# Fitting a nanobody to a strand edge and helix of HypA

An exposed β-strand poses a mixed chemical problem. Its backbone offers hydrogen bonds only to a well-aligned partner, while the side chains around it call for a match in shape and polarity. The site on the hydrogenase maturation factor HypA, from Bacillota, combined such a strand, rich in isoleucine and glutamate, with a neighbouring helix and loop bearing histidines.

Target sequence: MHEYPITEQIIKIAGDHCRKAHGSKVTKVSLVIGDYSGYVGESVQMYFDIISQDTICEGALVDITHVKPKLRCAKCGELFEKKPMTFDCPKCDGQGEPTEIGKEFYIESIEIE

Starting nanobody: QVQLVESGGGVVQPGRSLRLSCAASGFTFSFDGEGWYRQAPGKQRELVASIRRKSGKTNYADSVKGRFTISRDNSKNTMYLQMNSLKPEDTAVYYCARLQEIGPMRRLLLIYWGQGTQVTVSS

The predicted pose of the binder on its target:
Amino acid sequence: MHEYPITEQIIKIAGDHCRKAHGSKVTKVSLVIGDYSGYVGESVQMYFDIISQDTICEGALVDITHVKPKLRCAKCGELFEKKPMTFDCPKCDGQGEPTEIGKEFYIESIEIE
Amino acid sequence: QVQLVESGGGVVQPGRSLRLSCAASGFTFSFDGEGWYRQAPGKQRELVASIRRKSGKTNYADSVKGRFTISRDNSKNTMYLQMNSLKPEDTAVYYCARLQEIGPMRRLLLIYWGQGTQVTVSS
């Protein structure tokens, strides 16, 4: 549901840049989406395939890079991947604290012709 | 009409040379860089060489360093790729591209692709 408006915005942004560059077609949009972003990549893909029809983005490939969340140990500073049901540091007896890694949502590149 | 027109591809024997050209026309916007990419059958498109518009700084894939040279002729609005000592693994479709860094903090990359030219290196 909330992926519909953001996907619509992605299509608008990509199309606007394509038209400004005098391109005829958007051929690929590359996204970076963190697992903790609040957005589901499969939903973004599904809405893109529907909403892009009859637009300059129709038929464009969507390439989604997923980013797994990482914690930083409060005791030793080790950066490590968040595992389900635990905050334990793999290097020491400390506990991991949240980072911004895994919260990403942005367009990395737009390919046009 | 905006166009990137590639030429110079063909079939050659190993150890020979080719020069690819990419003539640009109709562009009213400045670009941050230009480059050559290639895509071999069953593989992803990869950067071969790039050149930044303002500084002229070049970058090369490790597999082509010392053999390929990217250059520009600003008076002809044309980019070149001189490919020396060609090997069978250089066989691919070669694409020229213009690149623009856009958006906040110039983090978004806009890529305008040419149509591609086939290079085949076979004994």
């Amino acid at each position: 549901m909330h992926e519909y408006p953001i996907t619509e915005q992605i299509i608008k942004i990509a199309g606007d840049h394509c038209r400004k560059a005098h391109g005829s077609k958007v051929t690929k949009v590359s996204l970076v989406i963190g697992d903790y972003s609040g957005y589901v990549g499969e939903s973004v893909q599904m809405y893109f395939d529907i909403i892009s029809q009859d637009t300059i983005c129709e038929g464009a490939l969507v390439d989604i890079t997923h980013v797994k969340p990482k914690l930083r140990c409060a005791k030793c500073g080790e950066l490590f991947e968040k595992k389900p049901m635990t905050f334990d540091c793999p290097k020491c007896d400390g506990q991991g604290e949240p980072t911004e890694i895994g919260k990403e949502f942005y367009i990395e590149s737009i390919e046009i012709e | 009409q905006v166009q990137l027109v590639e030429s110079g591809g063909g079939v050659v024997q190993p150890g020979r040379s080719l020069r690819l050209s990419c003539a640009a026309s109709g562009f009213t916007f400045s670009f941050d860089g230009e480059g050559w990419y290639r895509q071999a059958p069953g593989k992803q498109r990869e950067l071969v060489a790039s050149i930044r518009r303002k500084s002229g700084k070049t970058n090369y894939a490790d597999s082509v360093k010392g053999r390929f040279t990217i250059s520009r002729d600003n008076s002809k609005n044309t980019m070149y790729l001189q490919m020396n000592s060609l090997k069978p693994e250089d066989t691919a479709v070669y694409y020229c591209a213009r690149l623009q860094e856009i958006g906040p903090m110039r983090r978004l990359l806009l890529i305008y692709w040419g149509q591609g030219t086939q290079v085949t290196v076979s004994s």

All structures and binding changes were computed from a model's assessment of each variant's interface, not measured. Numbering is sequential along each chain and follows no antibody scheme. Residues belong to the nanobody unless marked as the target's.

In the starting model, CDR3 and the adjoining framework ran alongside the target strand, with Leu109, Ile111 and Trp113 making backbone hydrogen bonds to target Glu108, Ile110 and Ile112.

## Step 1. Positions 29, 33 and 109

The first step put aspartate in place of Phe29, serine in place of Gly33 and threonine in place of Leu109. In CDR1, Phe29 had touched target Ala21 and Gly33 had no lasting partner; Leu109 had paired with target Glu108 and Ile110. Predicted binding was weaker. The variant could not be placed reliably, and no single substitution could be blamed.

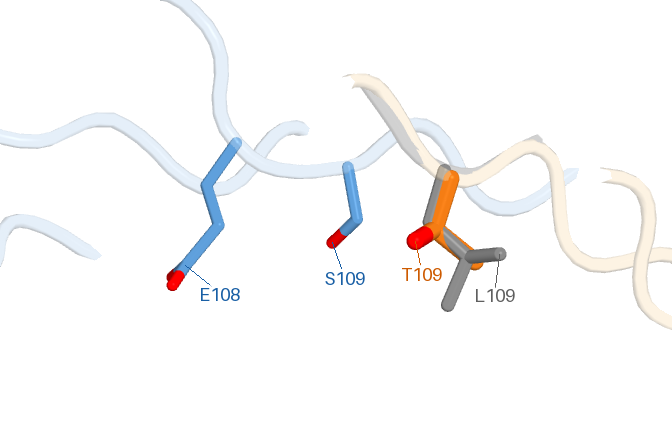
Threonine (orange) in place of Leu109 (gray), with target Glu108 and Ser109 in blue. Here and below, any dashes link polar atoms that lie close in one sampled model; the description keeps to bonds found in a majority of the models.

## Step 2. Position 108

Isoleucine was tried in place of Leu108, a CDR3 residue resting against target Ile107 and Ile110. The variant was predicted to bind better and became the best design so far. Its partners were unchanged, so the gain may have come from isoleucine's β-branched shape, which favours an extended backbone.

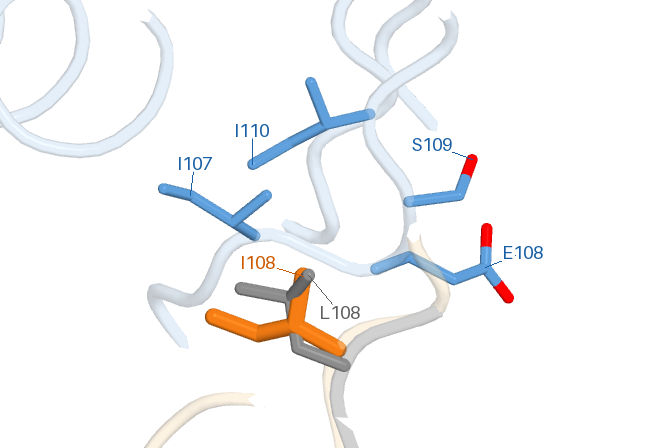
Isoleucine in place of Leu108, beside target Ile107, Glu108, Ser109 and Ile110.

## Step 3. Position 109

Threonine in place of Leu109 was next tested alone. Besides pairing through its backbone, the leucine had lain against target Ser109. The result was a large predicted loss, with no dependable binding geometry. Threonine can make the same backbone bonds, which suggested that leucine's larger, nonpolar side chain mattered in itself.

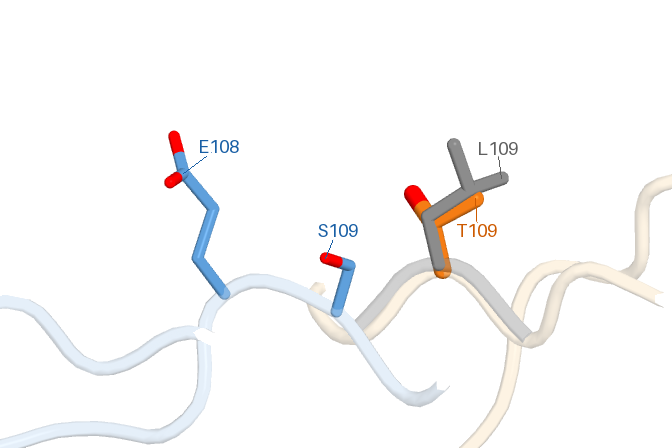
Threonine in place of Leu109, near target Glu108 and Ser109.

## Step 4. Positions 107, 109 and 110

CDR3 received leucine in place of Arg107 and valine in place of both Leu109 and Leu110. Arg107 had grazed target Tyr106, Ile107 and Glu108, Leu109 had paired with the strand, and Leu110 had met target Ile110 and Ile112. Predicted binding was much weaker. No trustworthy complex emerged; the shorter valines may have lacked reach, although the substitutions were not separated.

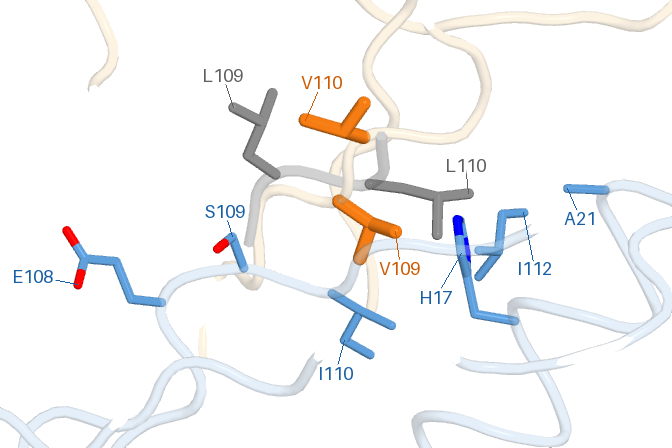
Valine in place of Leu109 and Leu110, with target His17, Ala21, Ser109, Ile110 and Ile112.

## Step 5. Position 102

Leucine went in place of Ile102, where CDR3 leaned on target His17 in the helix. This variant was predicted to bind worse. Leucine still reached the histidine, so the contacts did not explain the loss, though the altered branching may have fitted less well.

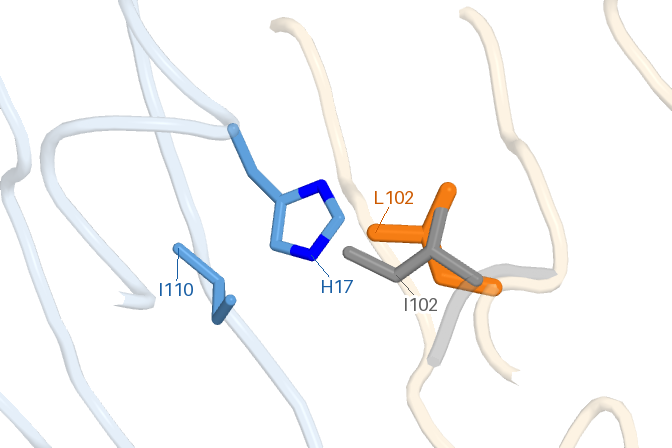
Leucine in place of Ile102, near target His17 and Ile110.

## Step 6. Positions 102, 103 and 112

This step combined valine in place of Ile102, aspartate in place of Gly103 and histidine in place of Tyr112, all in CDR3. Ile102 had contacted target His17, Gly103 had skimmed it, and Tyr112 had touched target Gly23, Ile112 and Glu113. A predicted gain followed, and all three were carried forward.

Val102 and Asp103 met the helix much as their predecessors had, while His112 kept target Ile112 and Glu113 but not Gly23. Elsewhere, Gln1 reached target Ser24, Val2 formed a backbone hydrogen bond with target His22, and Ile108 added target Ser109. The combination may have let the nanobody's N-terminus settle closer.

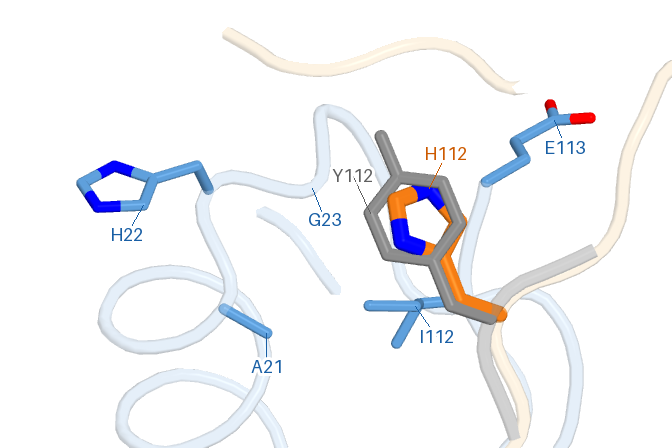
Histidine in place of Tyr112, among target Ala21, His22, Gly23, Ile112 and Glu113.

## Step 7. Position 101

Isoleucine was introduced in place of Glu101, a CDR3 residue without a persistent target contact. Predicted binding was weaker than for the best design so far. Isoleucine found no partner either, leaving the loss unexplained by contacts.

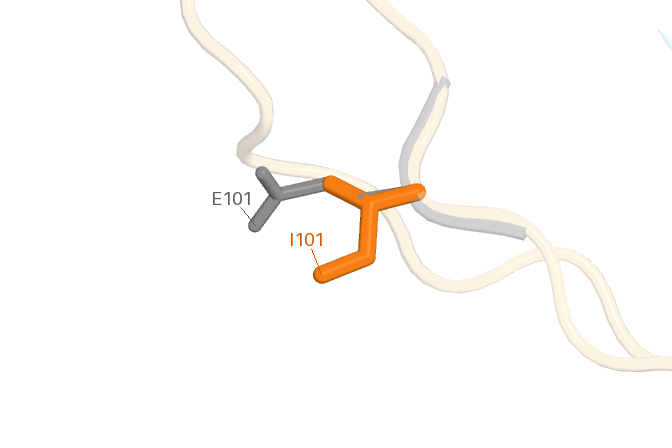
Isoleucine in place of Glu101, with no target residue close enough to draw.

## Step 8. Position 112

Tyrosine returned in place of His112, which had sat against target Ile112 and Glu113. The reversal brought a predicted loss, even though tyrosine held both contacts and regained target Gly23. Histidine was thus preferred in this background, perhaps because its smaller ring fitted more easily beside the target loop.

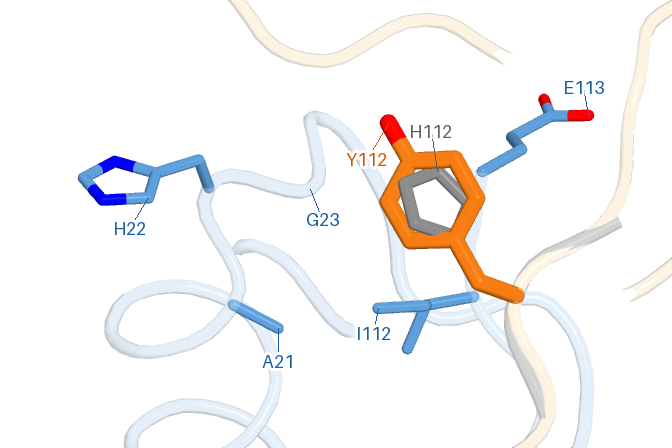
Tyrosine in place of His112, among target Ala21, His22, Gly23, Ile112 and Glu113.

## Step 9. Positions 108, 110 and 111

The variant carried leucine in place of Ile108, tyrosine in place of Leu110 and valine in place of Ile111. Between them, Ile108 and Leu110 had covered target Ile107, Ser109, Ile110 and Ile112; Ile111 had paired with the strand and touched target Glu111. It was predicted to bind far worse. Its placement was uncertain, and crowding by tyrosine was only one possible cause, since the gain of step 2 was also put at risk.

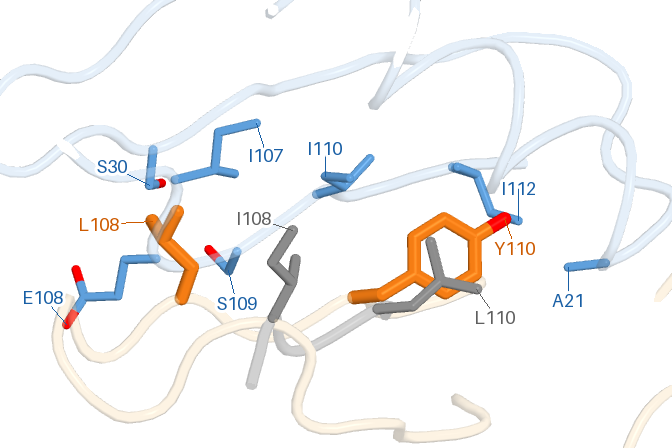
Leucine in place of Ile108 and tyrosine in place of Leu110, overlaid on the earlier pose near target Ala21, Ile107, Ile110 and Ile112.

## Step 10. Positions 106, 108 and 109

Glutamine went in place of Arg106, valine in place of Ile108 and isoleucine in place of Leu109. Arg106 had brushed target Gln9 and Ile13, while the other two had lined the strand, both touching target Ser109. Predicted binding was weaker. Gln106 only grazed target Tyr106, and although the backbone bonds survived, neither Val108 nor Ile109 reached target Ser109. Looser side-chain packing was a plausible cause.

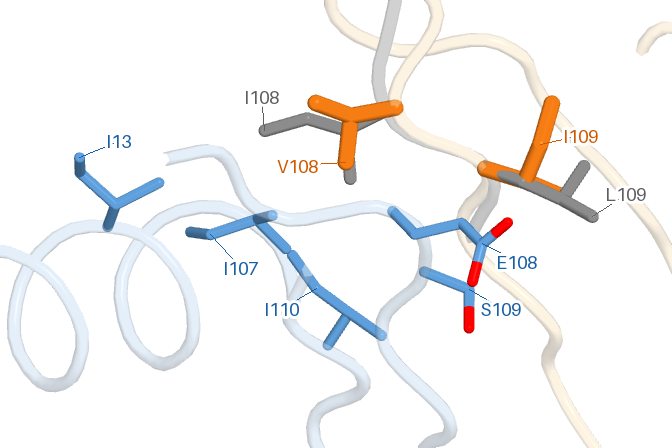
Valine in place of Ile108 and isoleucine in place of Leu109, with target Ile13, Ile107, Ser109 and Ile110.

## Step 11. Position 102

Aspartate was tested in place of Val102, which had rested on target His17. The predicted loss was large. Aspartate made only glancing contact with the ring, suggesting that a carboxylate, costly to remove from water, could not replace valine's compact nonpolar surface.

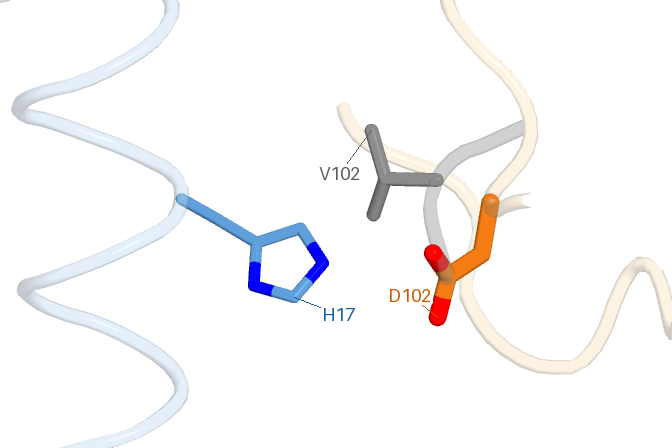
Aspartate in place of Val102, beside target His17.

## Step 12. Position 106

Methionine was put in place of Arg106, a CDR3 residue at the fringe of target Gln9 and Ile13. Predicted binding was essentially unchanged, and arginine stayed. Methionine settled against target Ile13 and Phe29 picked up contact with target Ala21, but the added packing brought no evident benefit.

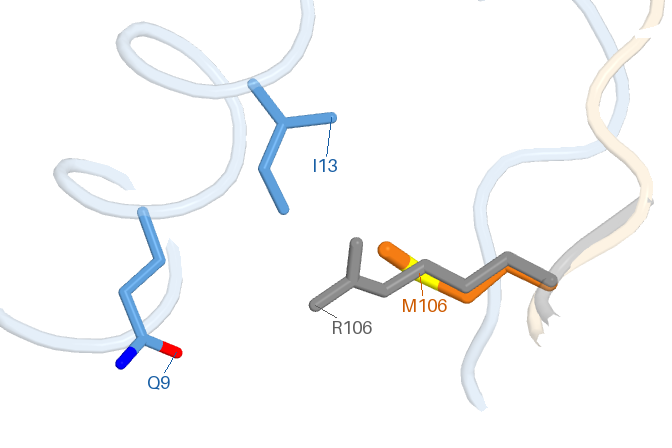
Methionine in place of Arg106, near target Gln9 and Ile13.

## Step 13. Positions 102, 103 and 109

This step introduced leucine in place of Val102, tryptophan in place of Asp103 and glycine in place of Leu109. Val102 and, faintly, Asp103 had touched target His17, while Leu109 had paired with the strand. The variant was predicted to bind much worse and had no well-defined orientation. Glycine may have loosened the pairing segment, but leucine at 102 had already been unfavourable and tryptophan added considerable bulk.

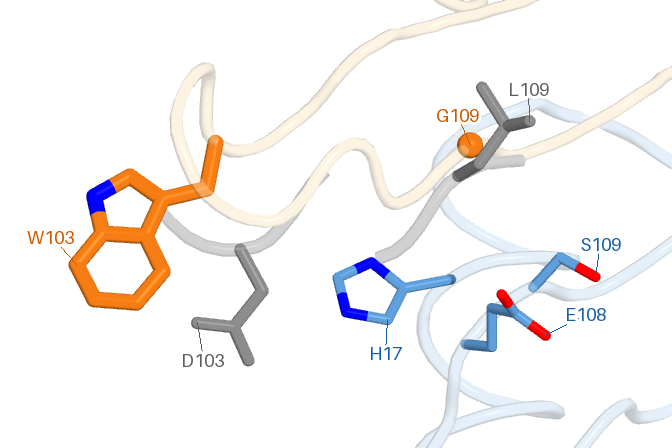
Glycine in place of Leu109 and tryptophan in place of Asp103, overlaid on the earlier pose with target His17, Glu108 and Ser109.

## Step 14. Position 57

In CDR2, serine went in place of Lys57, which had no regular partner on HypA. Predicted binding stayed about the same, and the substitution was not kept. Serine likewise made no lasting contact, consistent with a position outside the interface.

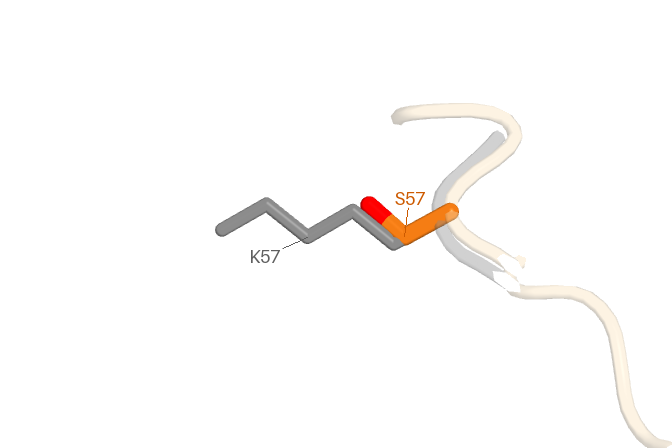
Serine in place of Lys57, with no target residue near enough to show.

## Step 15. Position 109

Proline was tried in place of Leu109, whose backbone had bonded to target Glu108 and Ile110. A large predicted loss resulted, and the complex could not be modelled with confidence. Proline lacks an amide hydrogen and constrains the backbone, so it probably interrupted strand pairing.

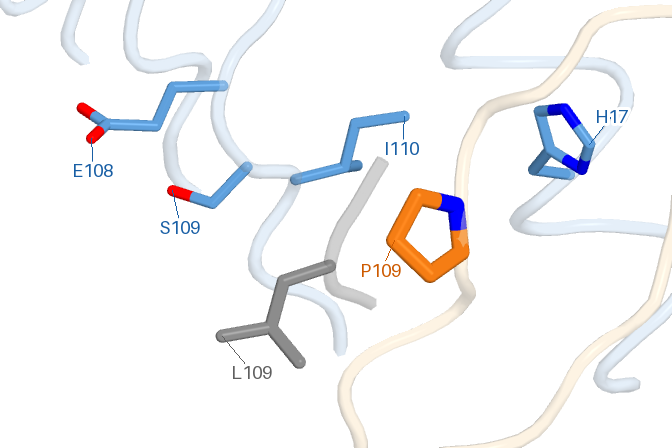
Proline in place of Leu109, overlaid on the earlier pose near target His17, Glu108, Ser109 and Ile110.

## Step 16. Position 99

Arginine was introduced in place of Leu99, early in CDR3 and without sustained target contact. Predicted binding was stronger, making this the best design so far. Arginine did not itself engage HypA steadily, but Asp103 now lay against target His17 and hydrogen-bonded to it. The effect was probably indirect, through a change in the loop's conformation.

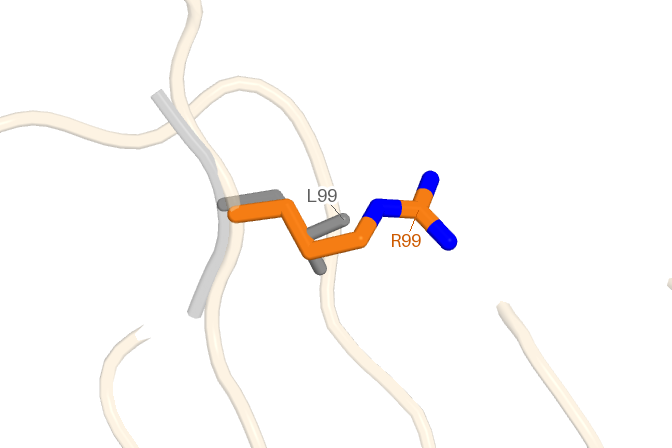
Arginine in place of Leu99, with no target residue within drawing range.

## Step 17. Positions 29, 110 and 111

The substitutions were isoleucine in place of Phe29, tyrosine in place of Leu110 and phenylalanine in place of Ile111. Phe29 had met target Ala21, Leu110 had touched target Ile110 and Ile112, and Ile111 had paired with those same isoleucines. Predicted binding was far weaker, with no reliable arrangement of the chains. Aromatic rings may have crowded the strand, although tyrosine at 110 was again not tested alone.

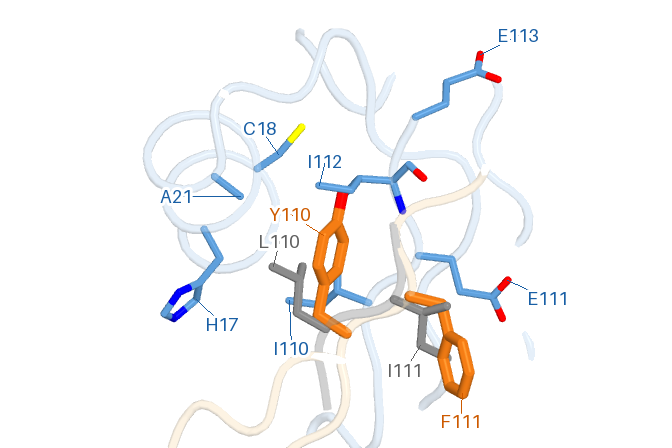
Tyrosine in place of Leu110 and phenylalanine in place of Ile111, overlaid on the earlier pose near target His17, Ala21, Ile110, Glu111 and Ile112.

## Step 18. Positions 105, 109 and 112

CDR3 took glutamate in place of Met105, aspartate in place of Leu109 and tyrosine in place of His112. Met105 had lacked a stable partner, Leu109 had paired with the strand beside target Ser109, and His112 had touched target Ile112 and Glu113. The variant was predicted to bind far worse. Contacts at these positions were unchanged, although Gln1 lost target Ser24. Added negative charge may have been repelled by the acidic strand, compounding the tyrosine penalty seen in step 8.

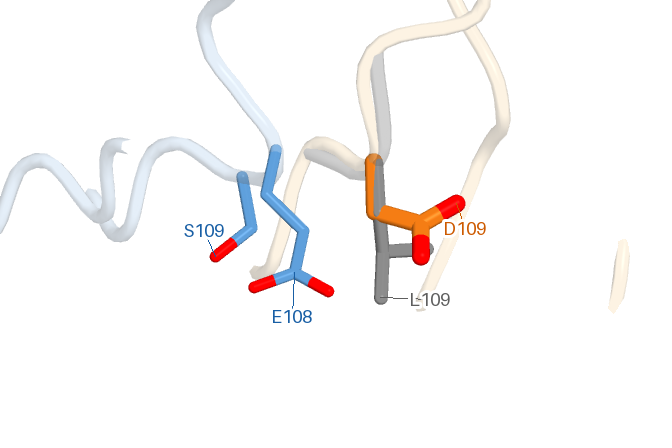
Aspartate in place of Leu109, beside target Glu108 and Ser109.

## Step 19. Positions 29, 111 and 112

Serine went in place of Phe29, methionine in place of Ile111 and isoleucine in place of His112. Phe29 had contacted target Ala21, Ile111 had paired with the strand beside target Glu111, and His112 had met target Ile112 and Glu113. There was a large predicted loss. With the binding geometry unresolved, a poorer fit at either the helix or the strand remained possible.

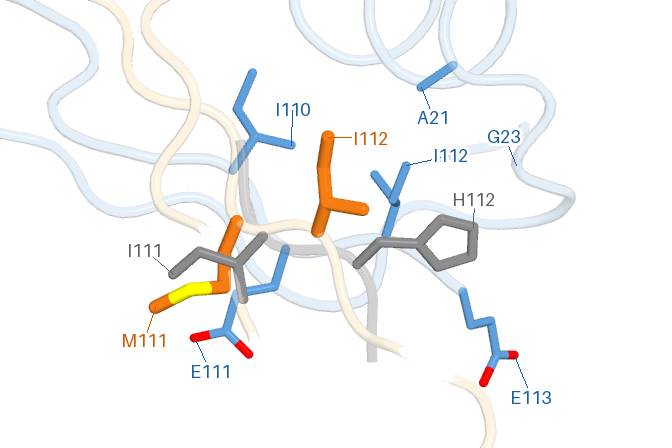
Methionine in place of Ile111 and isoleucine in place of His112, near target Ala21, Gly23, Glu111, Ile112 and Glu113.

## The final design

The best design overall came from step 16. It carried arginine in place of Leu99, valine in place of Ile102, aspartate in place of Gly103, isoleucine in place of Leu108 and histidine in place of Tyr112. It was predicted to bind far better than the start, with a confidently modelled interface.

Final nanobody: QVQLVESGGGVVQPGRSLRLSCAASGFTFSFDGEGWYRQAPGKQRELVASIRRKSGKTNYADSVKGRFTISRDNSKNTMYLQMNSLKPEDTAVYYCARRQEVDPMRRILLIHWGQGTQVTVSS

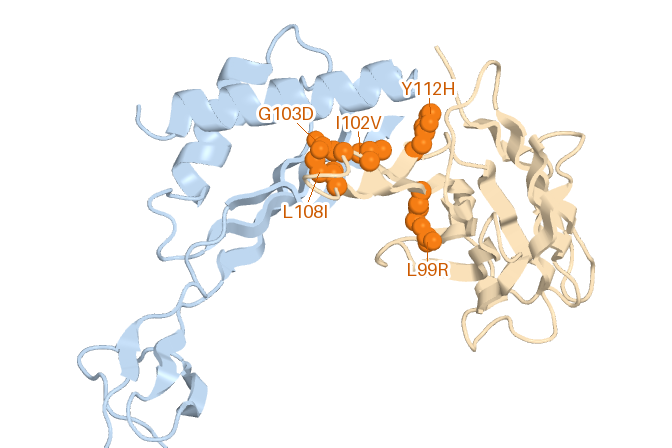
The final complex, with HypA pale blue, the nanobody pale orange and side chains that differ from the start as orange spheres.

## What the predictions favoured

The predictions favoured a binder that paired with HypA's strand through the backbones of Leu109, Ile111 and Trp113, with aliphatic side chains at 108 and 110 covering the target's isoleucines. Isoleucine was preferred to leucine at 108. Every variant that replaced Leu109, Leu110 or Ile111 was predicted to bind worse, although the latter two were changed only in combinations.

At target His17, the favoured arrangement was a compact, β-branched nonpolar residue at 102 beside a hydrogen-bonding Asp103, apparently helped indirectly by Arg99. Histidine was preferred to tyrosine at 112, while Gln1, Val2, Phe27 and Phe29 completed the interface around target Ala21, His22 and Ser24.

The clearest substitutions to avoid were threonine or proline at 109 and aspartate at 102, with smaller predicted losses for leucine at 102 and isoleucine at 101. Combined substitutions argued more tentatively against aromatic bulk at 110 and 111, and against added negative charge beside the target's acidic strand.